The surface this antibody Fv covers, on an EfeO-type cupredoxin-like domain-containing protein from the Bacteroidota/Chlorobiota group, consists mostly of loops, with a short helical stretch and a few strand residues. It mixes methionines with polar and acidic side chains.

Target sequence: MTPEDGAGHGVTMQDGVQVVEITAGASGYEPGQITLQAGVPARLIFTRTTPSACLEQVMIPDFGIEATDLPMNEPVVIEFTPTEAGTFSFICGMNMQHGTLVVQS

Starting Fv: VH: DVQLQESGPSLVKPSQTLSLTCSVTGDSISNLGLSWIRKFPGNRLEYMGFVEYDGEIKYNPSLKSRISITRDTSKNQYYLDLNSVTTEDTATYYCANVRLRYWGQGTLVTVSA VL: DIVLTQSPATLSVTPGNSVSLSCRASQSVYGLLHWYQQKSHESPRLLIKYASQLQSGIPSRFSGSGSGTDFTLSINSVETEDFGMYFCQQRGDYHLTFGGGTKLEIK

The predicted pose of the binder on its target:
Amino acid sequence: MTPEDGAGHGVTMQDGVQVVEITAGASGYEPGQITLQAGVPARLIFTRTTPSACLEQVMIPDFGIEATDLPMNEPVVIEFTPTEAGTFSFICGMNMQHGTLVVQS
Amino acid sequence: DVQLQESGPSLVKPSQTLSLTCSVTGDSISNLGLSWIRKFPGNRLEYMGFVEYDGEIKYNPSLKSRISITRDTSKNQYYLDLNSVTTEDTATYYCANVRLRYWGQGTLVTVSA
Amino acid sequence: DIVLTQSPATLSVTPGNSVSLSCRASQSVYGLLHWYQQKSHESPRLLIKYASQLQSGIPSRFSGSGSGTDFTLSINSVETEDFGMYFCQQRGDYHLTFGGGTKLEIK
């Protein structure tokens, strides 16, 4: 496949699962926007690198992912299957940092 | 374990500045943001503002013209200044971390002529 | 500001009975709603975080539910140590607000 894959998304396919590594750092989430395919299981791997109180948890309200603790420098796996196309958010525990989930058909 | 303790005067005259200190033990304030909260007579709680671990500040809009939250990382302390107080500022003042998990024991400040 | 309306203002209960306390937000706070207990001469104590997650060290008779704008704190089989003030608190906005409180008192 050519190098025209979307820059900064970081999505890889592993055994039918869309895997994304996300850093919760001093400038917020990196990558801040993630593109996923609808109907395909997703595995988001969050690692917090900042003592920010907001980034101590992450949630994905539209997909029923409740506030999940992100211990410092420890990868945390969140799994779900995005069933509908659209634009959604993942947010920190104080709603001051946002990431974007773009789900495509 | 993080511990927080408020200190300062218990009586302040109207029009003066109310000044309080929050002393933190068990962690460095370089890793810990702090909030100030007050409880009025009649049990109403009001958040006053917070300062994050990196010094970023958010104030309650209703207080923004009168409030200052500062810190001294070498002393591991946070400070609250509230200018031009009136009797309506009489309250128990608390410091707490940004997530409001750890609270100080509170200090009553009475504003009276 | 996000206004949190707690009801009832006062709730009288005989120990052993169960109660539910309501908190309604003026706009969605998602699941960023927390519950605190405050007894006389004490600092507030976190009971429930993120609407439904029981804080470590809190008895399992406490539970929380709700999302968006409507939230409930439930106390199954109230004990005498549970009497006091209960507050909800939201972080759906940087300007944190508290509800007006519910006083839980012995019937």

All structures and effects described here come from computation, and none has been measured in the lab. Binder residues carry H: or L: for the heavy or light chain, and target residues have no prefix. Numbering runs sequentially along each chain rather than following an antibody scheme.

Initially, the heavy chain lies against the stretch from Thr50 to Glu56, the light chain covers Gln57, Met59 and Ala67, and both meet the loop from Gly93 to Met96. Each trial is compared with the reference, meaning the best design so far.

## Trial 1

H:Glu52Trp + H:Lys58Arg + L:Arg91Lys + L:Tyr94Asn is predicted to weaken binding greatly. In the reference, H:Glu52 hydrogen-bonds to the Ala53 backbone, L:Arg91 rests on Met94, and the other two residues graze Met96. The variant cannot be placed reliably, so its contacts are unknown. Swapping a hydrogen-bonding carboxylate for a bulky indole is a plausible cause, though it is not isolated.

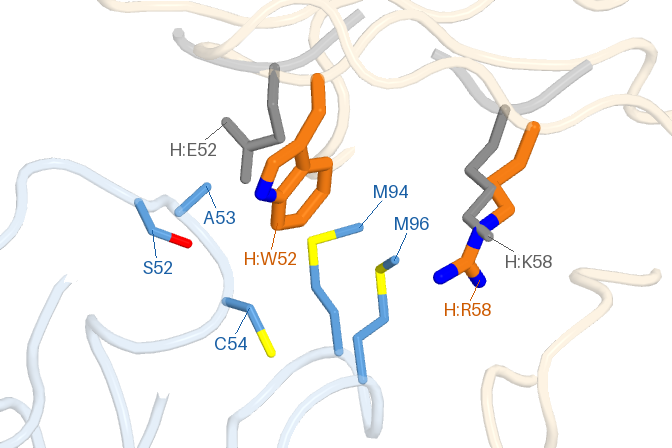
H:Glu52Trp + H:Lys58Arg, with old side chains in gray, new ones in orange, and target residues including Ala53, Met94 and Met96 in blue. In every panel, a dashed line is a polar contact in that particular model; the text counts only contacts that most of the models share.

## Trial 2

With H:Phe50Leu + H:Tyr53Leu, the Fv is expected to be a much weaker binder. Both substitutions remove aromatic rings from CDR-H2. H:Phe50 lies against Met96, which leucine only brushes. H:Tyr53 hydrogen-bonds to Thr50 and covers Pro51 and Ser52, whereas leucine contacts Pro51 and Ala53 but has no hydroxyl to offer. H:Val98 also leaves Ala53, and L:Gln53 loses its bond to the Ala67 backbone.

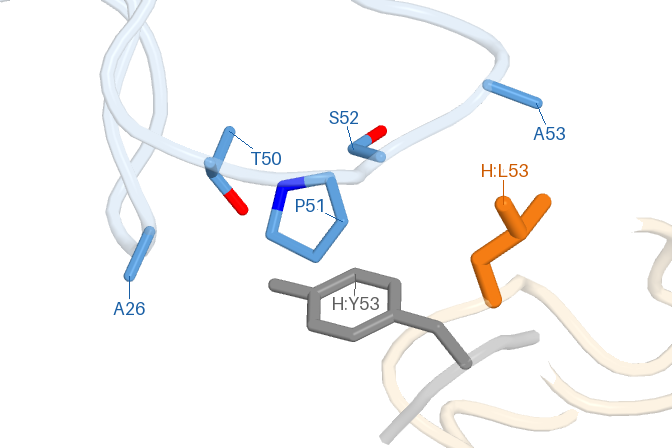
H:Tyr53Leu beside target Thr50, Pro51, Ser52 and Ala53.

## Trial 3

H:Glu52Thr + L:Tyr50Gln is predicted to diminish binding sharply. L:Tyr50, in CDR-L2, hydrogen-bonds to Gln57 and lies across Gln57, Ala67 and Gly93. No trustworthy complex emerges for the variant. Glutamine may be a poor stand-in for that broad ring, and threonine may be too short to reach the Ala53 backbone.

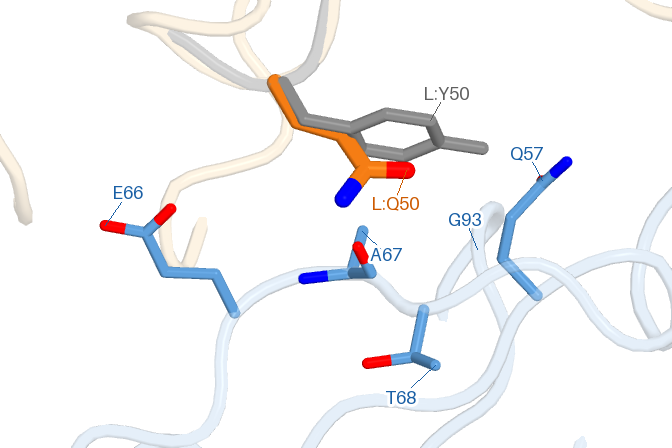
L:Tyr50Gln, with the variant overlaid on the reference pose, near target Gln57, Ala67 and Gly93.

## Trial 4

The pair H:Asn31Ile + L:Gly31Val is expected to hurt. In CDR-H1, isoleucine gives up a faint contact with Pro51, while in CDR-L1, valine skims Met59 just as glycine does. Elsewhere, H:Leu32 reaches Pro51, H:Glu52 bonds to Ser52 and L:Tyr50 reaches Met59, but H:Arg99 loses its packing against Glu56. These shifts do not clearly explain the decline.

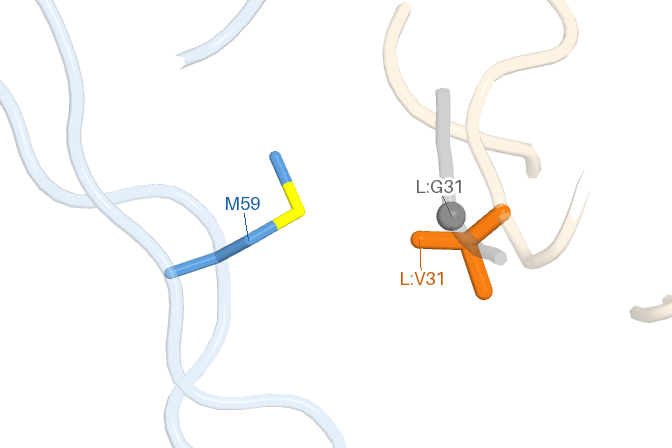
L:Gly31Val next to target Met59.

## Trial 5

H:Arg99Lys + L:Leu32Phe is predicted to strengthen binding, and both substitutions enter the reference. In CDR-H3, lysine keeps the salt bridge to Glu56, adds hydrogen bonds to Gln57 and the Ala53 backbone, and leans on Met94. Its compact charged tip may fit this polar site better than arginine's broad one. In CDR-L1, phenylalanine meets Met59, Gly93 and Asn95, as leucine does. The new contacts point to lysine, but either substitution could contribute.

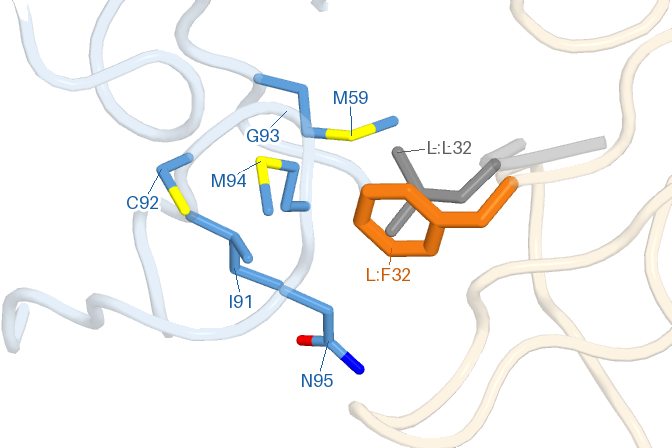
L:Leu32Phe with target Met59, Gly93 and Asn95.

## Trial 6

Introducing H:Phe50Ala + L:Phe32Tyr is predicted to be harmful. Tyrosine gains a hydrogen bond to the Cys92 backbone and contact with Met94. Alanine, however, reaches neither Met94 nor Met96, both of which H:Phe50 touches in the reference, and H:Glu52 and H:Val98 lose their hold on Ala53. The missing heavy-chain ring probably outweighs whatever the new hydroxyl provides.

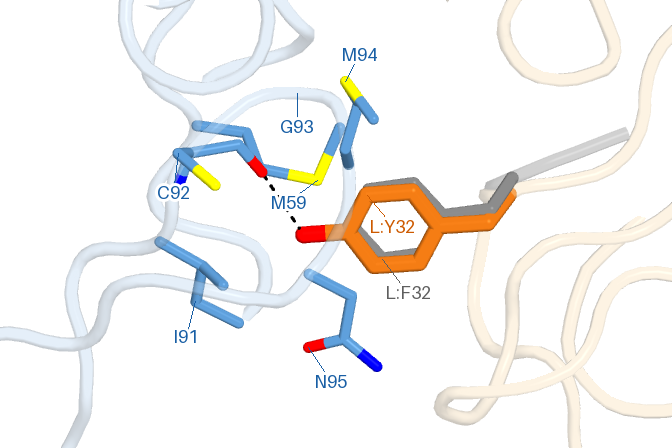
L:Phe32Tyr with target Met59 and Ile91 through Asn95.

## Trial 7

L:Phe32Met + L:Gly92Asn is predicted to boost binding and is carried forward. Methionine keeps the ring's partners and adds Ile91 and Met94, perhaps because a flexible chain follows this surface more closely. In CDR-L3, asparagine bonds to Asn95 through its side chain, where glycine uses its backbone. Elsewhere, L:Lys49 gains a salt bridge to Asp69 and L:Asp93 a backbone hydrogen bond to Met94, while H:Lys58 slips off Met96.

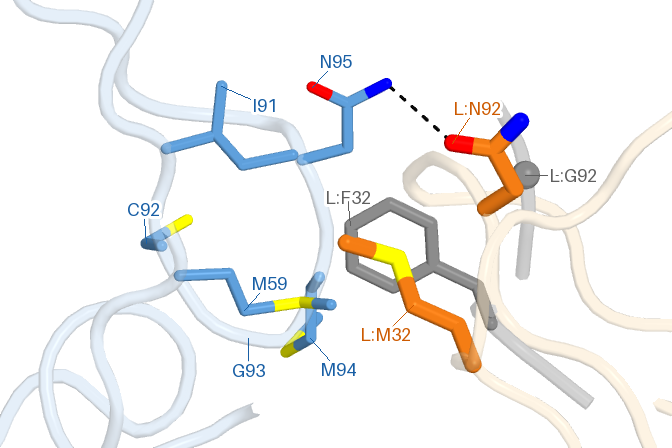
L:Phe32Met + L:Gly92Asn near target Met59, Ile91, Met94 and Asn95.

## Trial 8

The combination L:Gln53Leu + L:Arg91Gly + L:Asp93Ser + L:Tyr94Glu is predicted to be harmless but no better, so the reference stays. Leucine drops the bond to the Ala67 backbone, and glycine gives up most contact with Met94. Serine preserves the backbone-to-backbone bond with Met94, which needs no particular side chain, and glutamate still lies against Met96. These positions appear fairly permissive, although gains and losses could be cancelling.

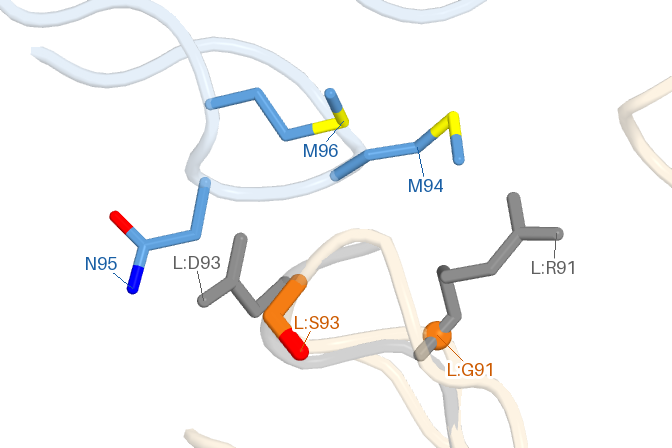
L:Arg91Gly + L:Asp93Ser beside target Met94, Asn95 and Met96.

## Trial 9

L:Arg91Pro + L:Tyr94Phe is expected to leave binding about the same and is not kept. Proline maintains contact with Met94 and phenylalanine with Met96, consistent with nonpolar surface being enough beside these methionines. The H:Lys99 salt bridge to Glu56 and the L:Met32 contact with Ile91 both disappear without an evident net cost.

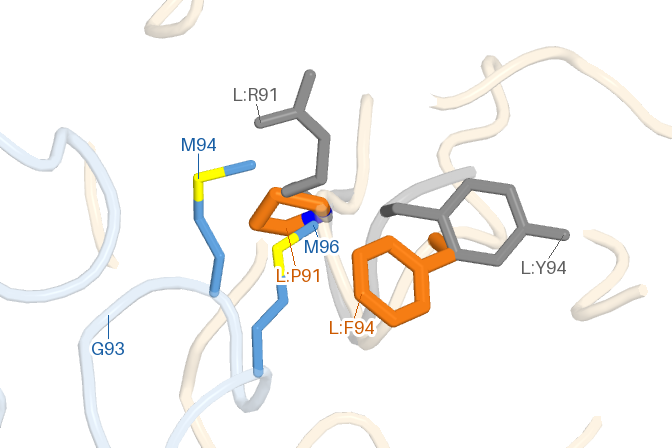
L:Arg91Pro + L:Tyr94Phe beside target Gly93, Met94 and Met96.

## Trial 10

Together, H:Asn31Ile + L:Tyr50Lys + L:Asn92Val + L:Tyr94Ser are expected to hurt badly. The modelled complex is too uncertain to show new contacts. The substitutions remove the L:Tyr50 side chain, which by now also bonds to the Gly93 backbone, the amide that bonds to Asn95, and a ring against Met96. Any of these losses could matter, while H:Asn31 has only a glancing contact with Pro51 to lose.

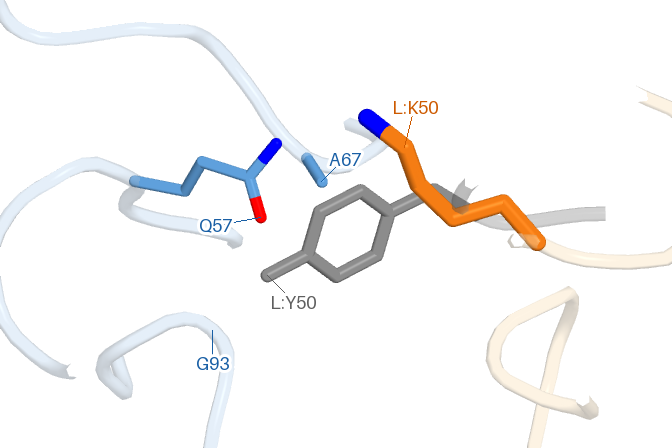
L:Tyr50Lys among target Gln57, Ala67 and Gly93.

## Trial 11

H:Tyr53Leu + L:Lys49Tyr is predicted to weaken binding severely. Leucine retains Pro51 but loses Ser52 and the Thr50 hydrogen bond. At the light-chain framework position, tyrosine forfeits the Asp69 salt bridge and finds no lasting partner. H:Tyr53Leu also features in the large decline of trial 2, which suggests the tyrosine matters, though neither trial changes it alone.

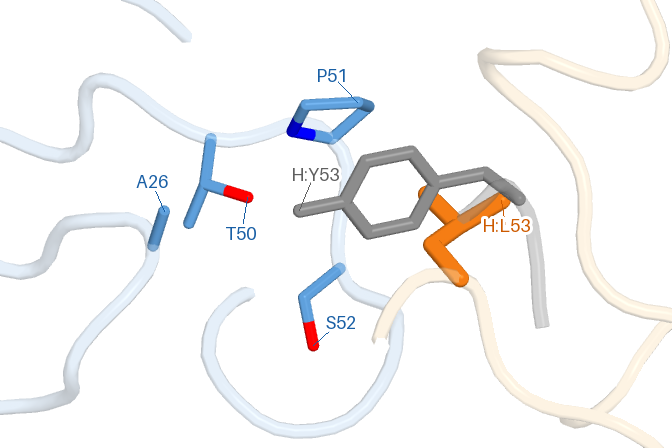
H:Tyr53Leu near target Ala26, Thr50, Pro51 and Ser52.

## Trial 12

An Fv carrying H:Arg101Tyr + L:Ser52Lys + L:Arg91Ser + L:Leu96Phe is expected to be a stronger binder, and it becomes the reference. L:Lys52 forms a salt bridge with Glu66, which serine hardly reaches. L:Ser91 trades arginine's contact with Met94 for a hydrogen bond to the Gly93 backbone, while L:Phe96 newly meets Met94, possibly using space the arginine vacates. H:Tyr101 makes only a faint new contact with Gln57.

Around them, H:Phe50 gains packing against Met94, H:Lys99 against Glu56 and L:Tyr30 against Ile91, although L:Asp93 loses its backbone bond. Charge pairing and fuller coverage of Met94 are both reasonable explanations.

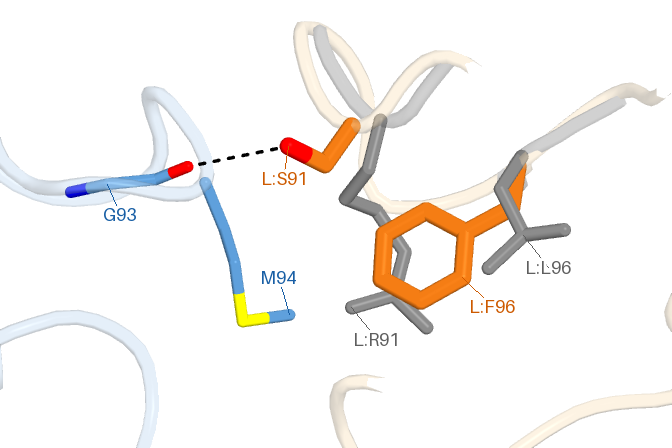
L:Arg91Ser + L:Leu96Phe next to target Gly93 and Met94.

## Trial 13

H:Asn31Phe + H:Glu52Ile + H:Tyr53Ser + L:Tyr50Gln is predicted to be very harmful. There is no dependable binding mode to inspect. Beyond altering the marginal H:Asn31, this set replaces side chains that bond to Thr50, Gln57 and the backbones of Ala53 and Gly93. Isoleucine's side chain cannot hydrogen-bond, and serine and glutamine lack tyrosine's flat face, so both chains probably lose their grip.

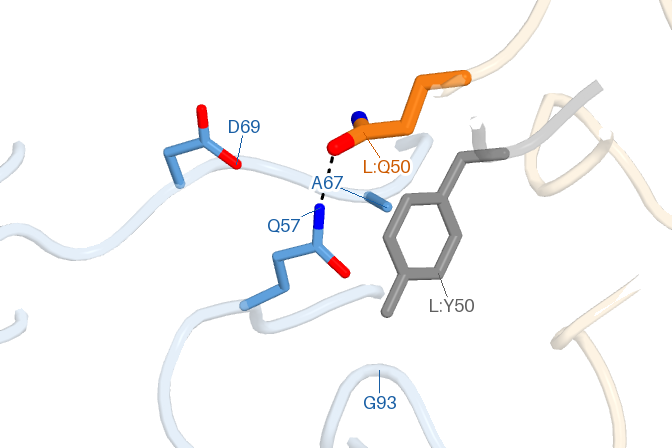
L:Tyr50Gln with target Gln57, Ala67, Asp69 and Gly93.

## Trial 14

For H:Glu56Arg + L:Tyr30Phe + L:Ser91Asn + L:Tyr94Phe, predicted binding is essentially unchanged, and the reference stands. The heavy-chain residue remains peripheral despite the charge reversal, grazing Ser52 instead of Met96. L:Phe30 keeps Pro61 but loses Ile91, L:Asn91 lacks serine's bond to Gly93, and L:Phe94 stays on Met96. L:Asn92 loses its packing and backbone bond with Asn95, which the restored backbone bond between L:Asp93 and Met94 may partly offset.

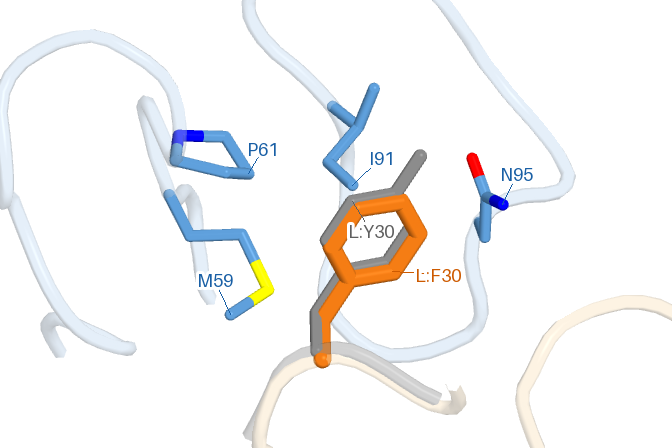
L:Tyr30Phe near target Met59, Pro61, Ile91 and Asn95.

## Trial 15

H:Lys99Leu + L:Met32Phe is predicted to diminish binding. Leucine still touches Ala53 and Met94 but cannot reproduce lysine's salt bridge or hydrogen bonds. Phenylalanine loses Met94, L:Tyr30 comes away from Pro61 and Ile91, and L:Asn92 no longer sits snugly against Asn95. Since the salt bridge disappears without net harm in trial 9, the lost hydrogen bonds or looser light-chain packing seem likelier causes.

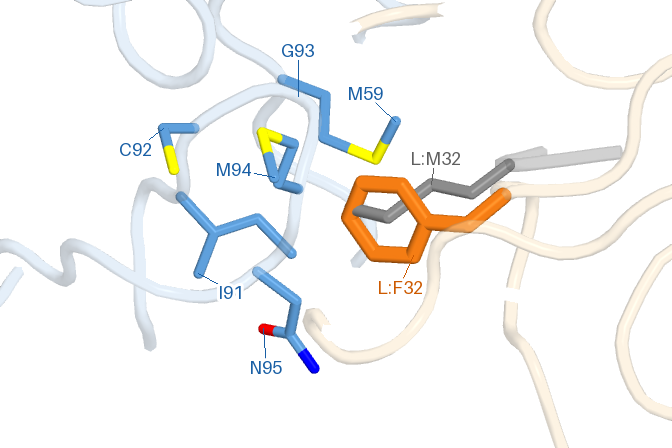
L:Met32Phe with target Met59, Ile91, Gly93, Met94 and Asn95.

## The overall best design

The reference from trial 12 is the best design, and it is predicted to bind far more strongly than the start. It carries H:Arg99Lys + H:Arg101Tyr + L:Leu32Met + L:Ser52Lys + L:Arg91Ser + L:Gly92Asn + L:Leu96Phe, and its interface is modelled with confidence.

Final Fv: VH: DVQLQESGPSLVKPSQTLSLTCSVTGDSISNLGLSWIRKFPGNRLEYMGFVEYDGEIKYNPSLKSRISITRDTSKNQYYLDLNSVTTEDTATYYCANVKLYYWGQGTLVTVSA VL: DIVLTQSPATLSVTPGNSVSLSCRASQSVYGMLHWYQQKSHESPRLLIKYAKQLQSGIPSRFSGSGSGTDFTLSINSVETEDFGMYFCQQSNDYHFTFGGGTKLEIK

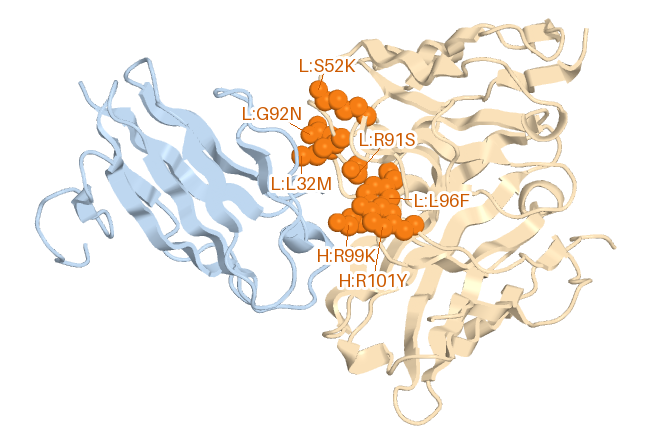
The whole final complex, with the target in pale blue, the binder in pale orange, and side chains that differ from the start as orange spheres.

## What this target wants

The predictions favor side chains that combine packing with hydrogen bonding: tyrosine at H:53 for Thr50 and Pro51, tyrosine at L:50 for Gln57 and Gly93, and lysine at H:99 for Ala53, Glu56 and Gln57. Glutamate at H:52 and asparagine at L:92 add bonds to the Ala53 backbone and Asn95. Around the target's methionines, the favored surface is nonpolar, with phenylalanines at H:50 and L:96, valine at H:98 and a flexible methionine at L:32. Lysines at L:49 and L:52 complement Asp69 and Glu66.

There appears to be latitude at H:56, L:53, L:91 and L:93, and L:94 accepts phenylalanine or glutamate. The predictions argue against replacing H:Glu52, H:Tyr53 or L:Tyr50, shrinking H:Phe50, or exchanging H:Lys99 or L:Lys49 for uncharged, largely hydrophobic residues. Because every trial combines substitutions, each of these position-level preferences remains an inference.